A histidine sits beside a glycine on a helix of the target, a NifU family protein from Planctomycetota, placing a bulky ring next to a spot with no side chain. An 85-residue minibinder lies across this helix and its neighbor.

Target sequence: MSNARNLPTDVTTAADAGSPTKFPSAKEVQRVLELVRPAVREDGGDVEFVSIDDDGLVKVRFHGACVGCPSAGMTLHHGIERALRTELGAGIRVESVP

Starting binder: SEAERKFSALFDEGFEALFKIRSYYVERLEAEDSEAIKREMARALRRALDDFRRQLQEMPNPPRQAPHALRFQSALVKIFIKAIQ

Here is the predicted structure of the unmutated complex.
């Protein structure tokens, strides 16, 4: 997001010490989502992992009864985001997609 | 509204506490599989849920999603305890 993108990909990687791969893999995100899915399913819904990008934005899709109830949807979104941030890092953000 | 913002903060704090407790004790159990550690985890999770329940009960105008939130966190506590049995 800043202008640091001009660091070239030459063979000197010591200058890239500020470009860590801190964000988790899709597999790690899916593991955390599996922890919460039984509770989501108890309300008649489900949650689907869609993607994680290089900035730590996780996209999920909700299914079932939780889609039609805004209060349930907000509760699940906040809870999933907190679960992911606690387990995998505070840089994680969550967005639901249609 | 102010009640919805307060509720959201309480829910986020309670939910985060459950996952922090789980993460801490799962790490300990990976190092030492102990029934005493499992009992400590269950007590910590139940205490966190009780704290969340009390905080909701102290709200003067709880939003309509409060019962949903409590059921969801209670279900998570049961799931987390069952997973380490």
């Amino acid at each position: 997001m800043s202008n640091a993108r001009n660091l070239p990909t030459d063979v000197t990687t010591a200058a890239d010490a500020g470009s860590p791969t801190k964000f988790p893999s899709a597999k790690e995100v899916q593991r955390v989502l599996e922890l919460v899915r039984p509770a989501v399913r108890e309300d008649g819904g489900d949650v689907e992992f869609v993607s994680i990008d290089d900035d730590g934005l996780v996209k999920v899709r909700f299914h079932g009864a939780c889609v039609g109830c805004p209060s349930a949807g907000m509760t699940l979104h906040h809870g999933i985001e907190r679960a992911l941030r606690t387990e995998l890092g505070a840089g994680i953000r969550v967005e639901s997609v249609p | 509204s102010e009640a919805e913002r307060k509720f959201s903060a309480l829910f986020d704090e309670g939910f985060e506490a459950l996952f922090k407790i789980r993460s801490y004790y799962v790490e300990r159990l990976e190092a030492e599989d102990s029934e005493a550690i499992k009992r400590e985890m269950a007590r910590a999770l139940r205490r966190a849920l009780d704290d969340f329940r009390r905080q909701l009960q102290e709200m003067p105008n709880p939003p309509r999603q409060a019962p949903h939130a409590l059921r969801f966190q209670s279900a998570l506590v049961k799931i987390f305890i069952k997973a380490i049995q």

Structures and outcomes alike are computed, not measured, with each effect taken from how modelled interfaces score against one another.

At the start, the binder's first helix sets F11 and D12 against that histidine, target H78, and F15 against the glycine, G79. Binder D12 and E16 meet target R82, while binder F19 covers target L35, V36, A83 and T86. From the third helix, binder F72, A75, L76 and I79 surround target A39. Each variant is made from the current lead and compared with it, and only a mutation that scores above the lead is kept.

## Q65→F

What does Q65→F do in the binder's third helix?

Prediction: The variant scores level with the starting design, which remains the current lead. The glutamine only grazes target S71, M74 and T75, whereas the ring rests on S71. Binder H68 gains a hydrogen bond to target D43, but binder F19 leaves target L35, so gains and losses may cancel.

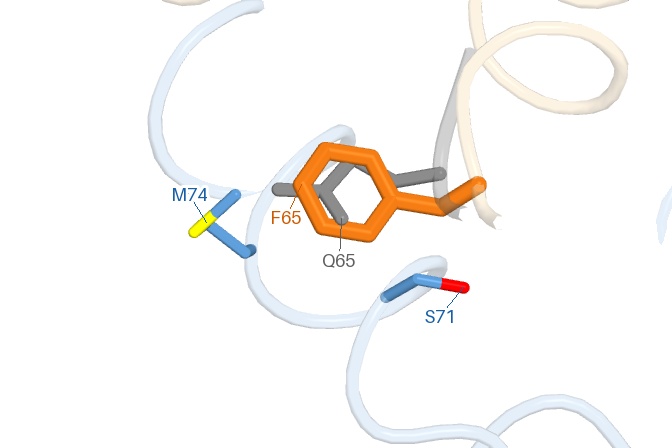
Q65→F near target S71 and M74, with the old side chain gray, the new one orange and target residues blue. These views use one predicted model apiece and draw its polar contacts as dashes; the description keeps to bonds found in a majority of the models.

## F72→D

How does the binder fare with an acid in its third helix, through F72→D?

Prediction: Predicted affinity decreases. The phenylalanine lies against target A39, V40 and L76, while the aspartate cannot be placed reliably. A short, charged side chain is probably a poor match for this nonpolar patch.

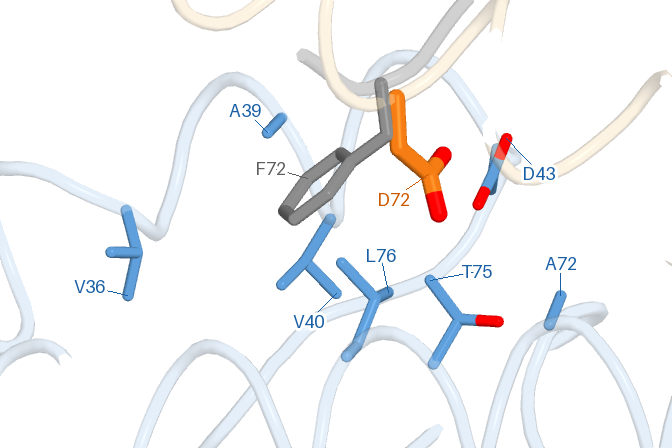
F72→D among target V36, A39, V40, D43, A72, T75 and L76.

## S8→F

What follows when S8→F adds a ring to the first helix?

Prediction: The mutation is predicted to boost binding, and this variant becomes the current lead. The serine has no lasting partner, but the phenylalanine reaches target M74 and H78, whose sulfur-bearing chain and flat ring both suit an aromatic neighbor. The binder also shifts: its F7 and H68 meet target M74, its H68 hydrogen-bonds to target D43, and its F72 leaves target L76. Some of the benefit may come from this repositioning.

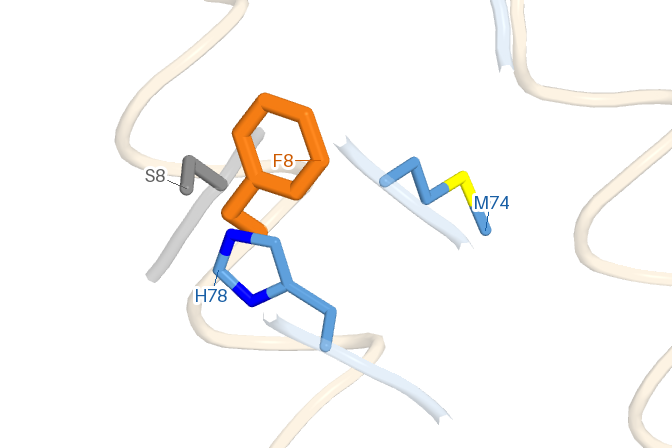
S8→F beside target M74 and H78.

## R22→I

Does removing a positive charge from the first helix with R22→I matter?

Prediction: Predicted affinity is essentially unchanged. The arginine leans on target L35 but lies near the like charge of target R31. Isoleucine removes that possible repulsion and keeps no steady contact itself. As the pose moves, binder F11 gains target T75 and G79, while binder F7 and H68 lose target M74, apparently an even trade.

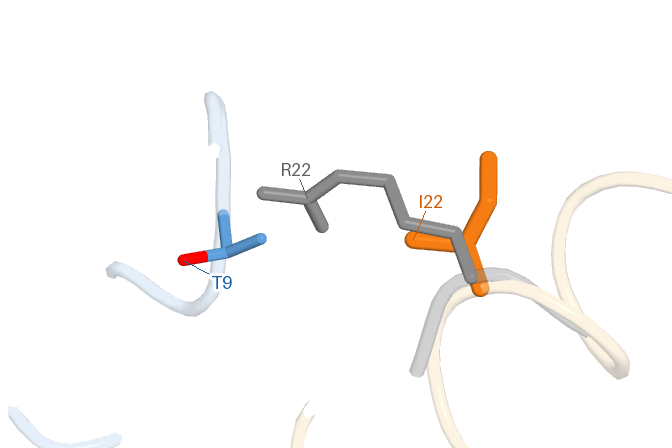
R22→I shown with target T9.

## F8→H

What if F8→H makes this first-helix ring smaller and more polar?

Prediction: The variant ties with the current lead, so F8 stays. Histidine only brushes target M74 and H78, which the phenylalanine presses against. New contacts elsewhere, including binder F11 with target G79 and binder F72 with target L76, may compensate.

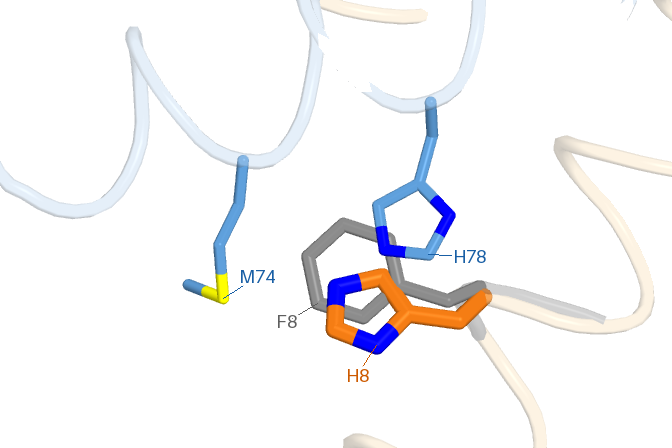
F8→H next to target M74 and H78.

## E16→K

How does the charge reversal E16→K play out in the first helix?

Prediction: It scores below the current lead. The glutamate lies against target R82 and forms a salt bridge with it, whereas the lysine finds no stable partner. The likely cost is the lost charge pair, perhaps with added repulsion from the arginine.

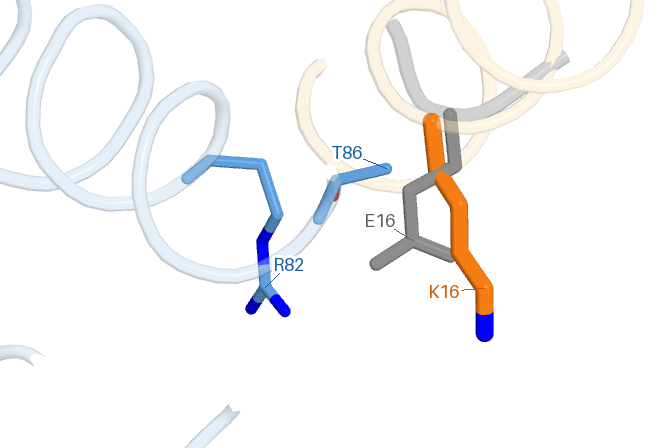
E16→K near target R82 and T86.

## R64→E

What does R64→E do in the loop before the third helix?

Prediction: Modelled binding holds steady. The arginine skims target P70, and the glutamate settles against it. Proline offers no charge to pair with, which may be why either sign serves here.

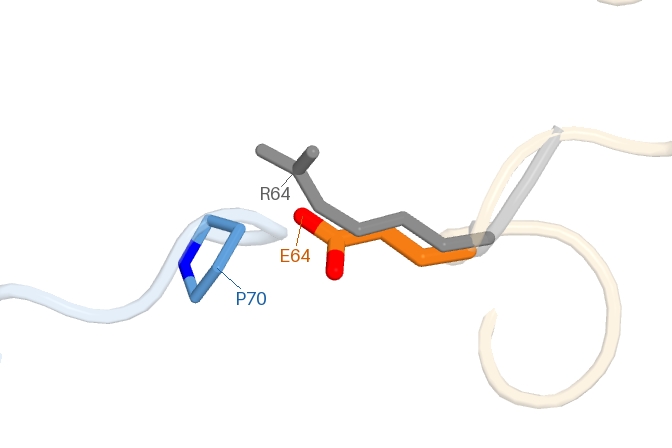
R64→E beside target P70.

## F7→Y

What comes of adding a hydroxyl early in the first helix with F7→Y?

Prediction: The two designs score about alike. The phenylalanine touches target M74, and the tyrosine holds no regular contact, suggesting that this position contributes little. Across the interface, binder I79 replaces binder L76 against target A39.

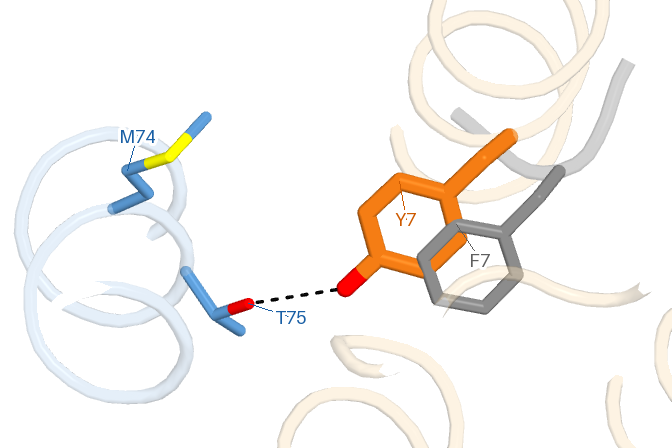
F7→Y near target M74 and T75.

## S23→N

Does a longer polar side chain in the first helix, from S23→N, make a difference?

Prediction: No appreciable change in binding is expected. The serine scarcely reaches target E87, while the asparagine hydrogen-bonds to it. Such a bond may do little more than replace one with water.

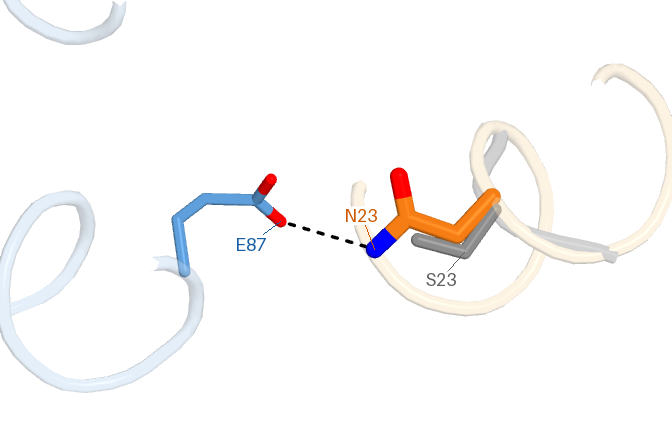
S23→N beside target E87.

## F19→I

What happens when F19→I swaps a first-helix ring for a branched chain?

Prediction: The swap is predicted to diminish binding. Phenylalanine spans both target helices, touching L35 and V36 on one and A83 and E87 on the other. Isoleucine keeps only E87. The nonpolar contacts are lost with nothing gained elsewhere, which plausibly accounts for the drop.

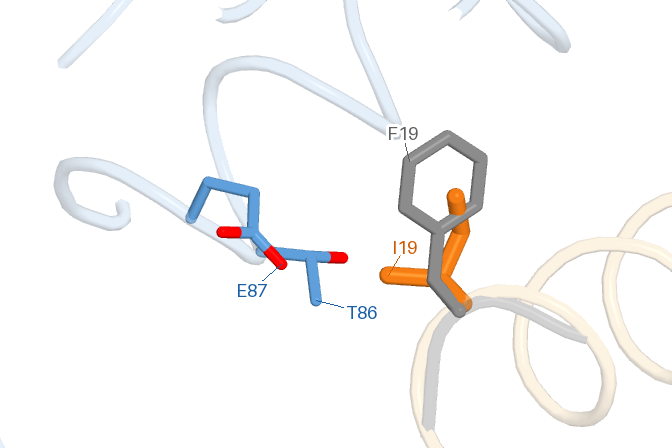
F19→I near target T86 and E87.

## I79→H

How does the third helix respond to the polar ring of I79→H?

Prediction: Predicted affinity increases sharply, making this the current lead. Isoleucine touches only target P38, but histidine lies against both L35 and P38. Binder F80 also reaches target L35, and binder F72 gains target V36. No new hydrogen bond appears, so the gain probably reflects a closer fit along this target helix.

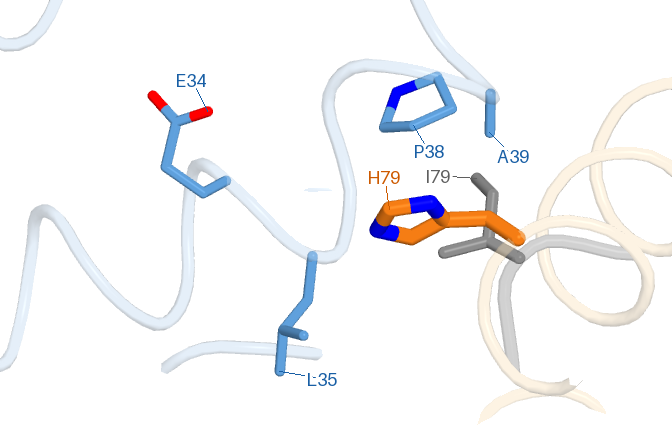
I79→H beside target E34, L35, P38 and A39.

## F72→Y

What is the effect of F72→Y, which keeps the third-helix ring and adds a hydroxyl?

Prediction: The variant scores below the current lead. Tyrosine retains target A39, V40 and G79 but gives up V36, which binder L76 picks up. The hydroxyl may be costly to bury in these nonpolar surroundings, where it finds no hydrogen bond to the target.

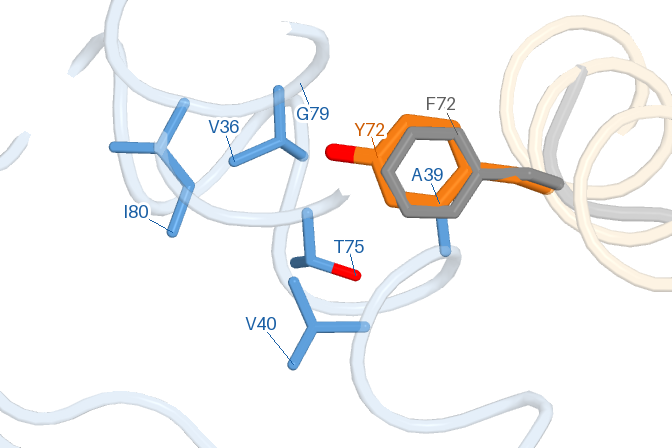
F72→Y among target V36, A39, V40, T75, G79 and I80.

## F15→M

What if F15→M puts a flexible chain in the middle of the first helix?

Prediction: This variant scores above the current lead and replaces it. Phenylalanine contacts target G79, R82 and A83, and methionine only G79. Binder H68 gains a hydrogen bond to target S71, while binder D12 no longer presses on target H78. The contacts do not readily explain the gain, though a pliable chain may let the helices settle together more easily.

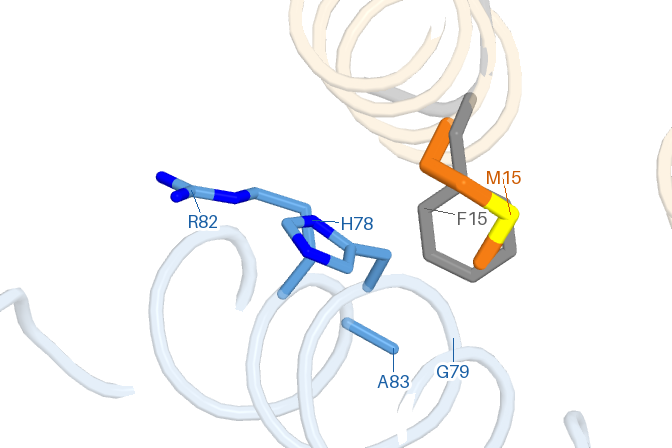
F15→M beside target H78, G79, R82 and A83.

## F72→V

How does a small nonpolar residue do in the third helix, with F72→V?

Prediction: Computed affinity decreases. Valine touches target A39 and E42, losing the ring's reach to V36, V40 and G79. The salt bridge from binder R71 to target D43 also goes, as does the hydrogen bond from binder H68 to target S71. Despite new packing by binder L76, nonpolar character alone seems insufficient at position 72.

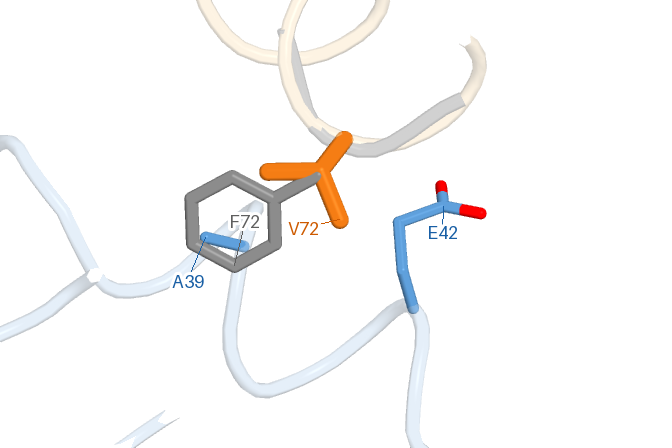
F72→V near target A39 and E42.

## F19→V

And what does the same exchange do in the first helix, as F19→V?

Prediction: It scores on a par with the current lead, which keeps F19. Valine gives up target L35 and V36 and sits against A83, T86 and E87. Binder F72 and H79 lose some packing, but binder L76 reaches target V36 and binder K78 forms a salt bridge with target E42. Those gains may explain why valine is tolerated where isoleucine is not, although the two are tested in different leads.

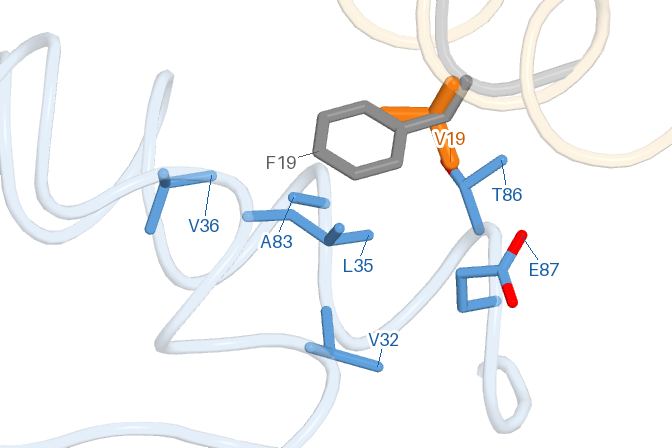
F19→V among target V32, L35, V36, A83, T86 and E87.

## Q65→F in the current lead

What does Q65→F do now that the binder carries F8, M15 and H79?

Prediction: Again, predicted affinity hardly moves. Glutamine touches target M74, and the ring extends that contact to P70 and S71. Binder H68 loses its hydrogen bond to target S71, possibly offsetting the broader coverage.

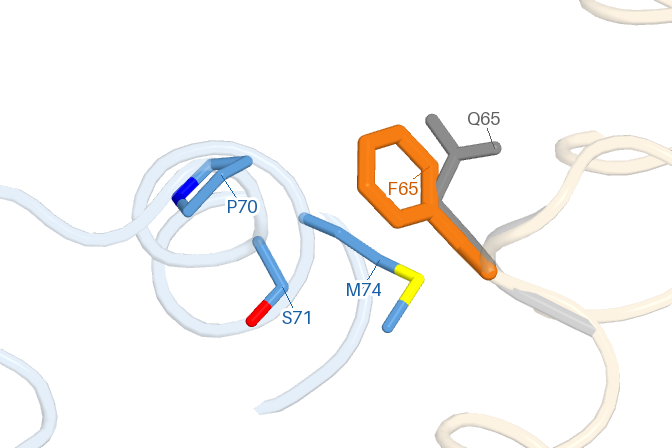
Q65→F beside target P70, S71 and M74.

## H68→I

What results when H68→I makes this third-helix position nonpolar?

Prediction: The variant scores much like the current lead and is not kept. Isoleucine preserves the contact with target M74 but cannot make the histidine's hydrogen bonds to target D43 and S71. Binder D12 regains its packing against target H78. The lost bonds may be worth little on balance.

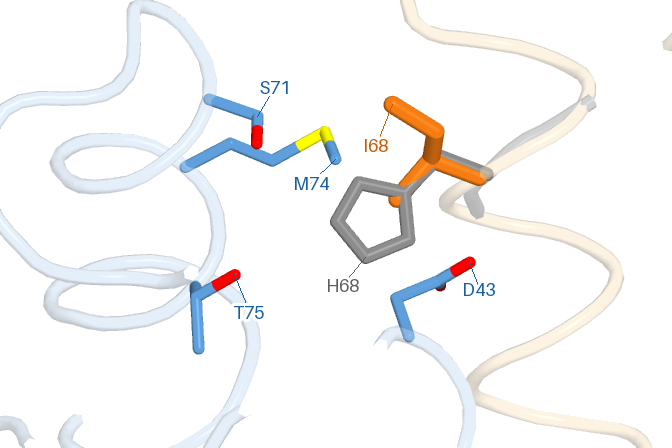
H68→I near target D43, S71, M74 and T75.

## What the target favors

The best design carries S8→F/F15→M/I79→H. It scores far above the start, and its interface is predicted with confidence.

Final binder: SEAERKFFALFDEGMEALFKIRSYYVERLEAEDSEAIKREMARALRRALDDFRRQLQEMPNPPRQAPHALRFQSALVKHFIKAIQ

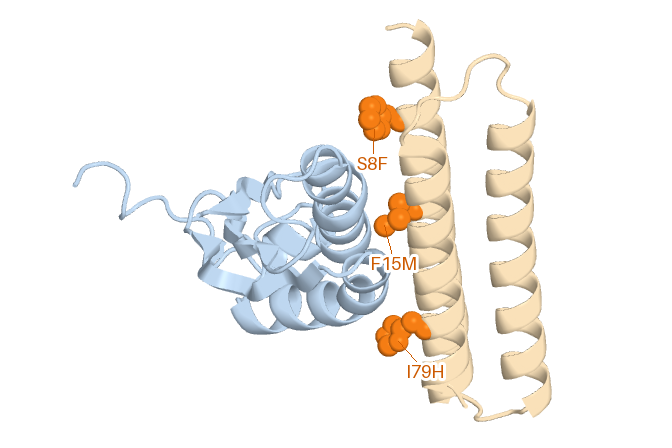
The final complex, with the target pale blue, the binder pale orange and the side chains of S8→F/F15→M/I79→H as orange spheres.

The predictions favor close packing on both target helices. Binder position 72 prefers phenylalanine against target V36, A39, V40 and G79. Histidine at binder position 79, over target L35 and P38, brings the largest gain. Binder position 8 does well with a ring, phenylalanine or histidine, near target M74 and H78, and position 15 does better with methionine than phenylalanine opposite target G79. Binder F19 bridges the two helices, though valine matches it in a later lead. Acids at binder positions 12 and 16 pair with target R82, with only the latter tested by mutation.

The predictions argue against aspartate, tyrosine or valine at binder position 72, lysine at 16 and, in the lead where it is tried, isoleucine at 19. Binder positions 7, 22, 23, 64, 65 and 68 tolerate the mutations tried, and an extra contact or hydrogen bond there is not by itself a reason to expect tighter binding.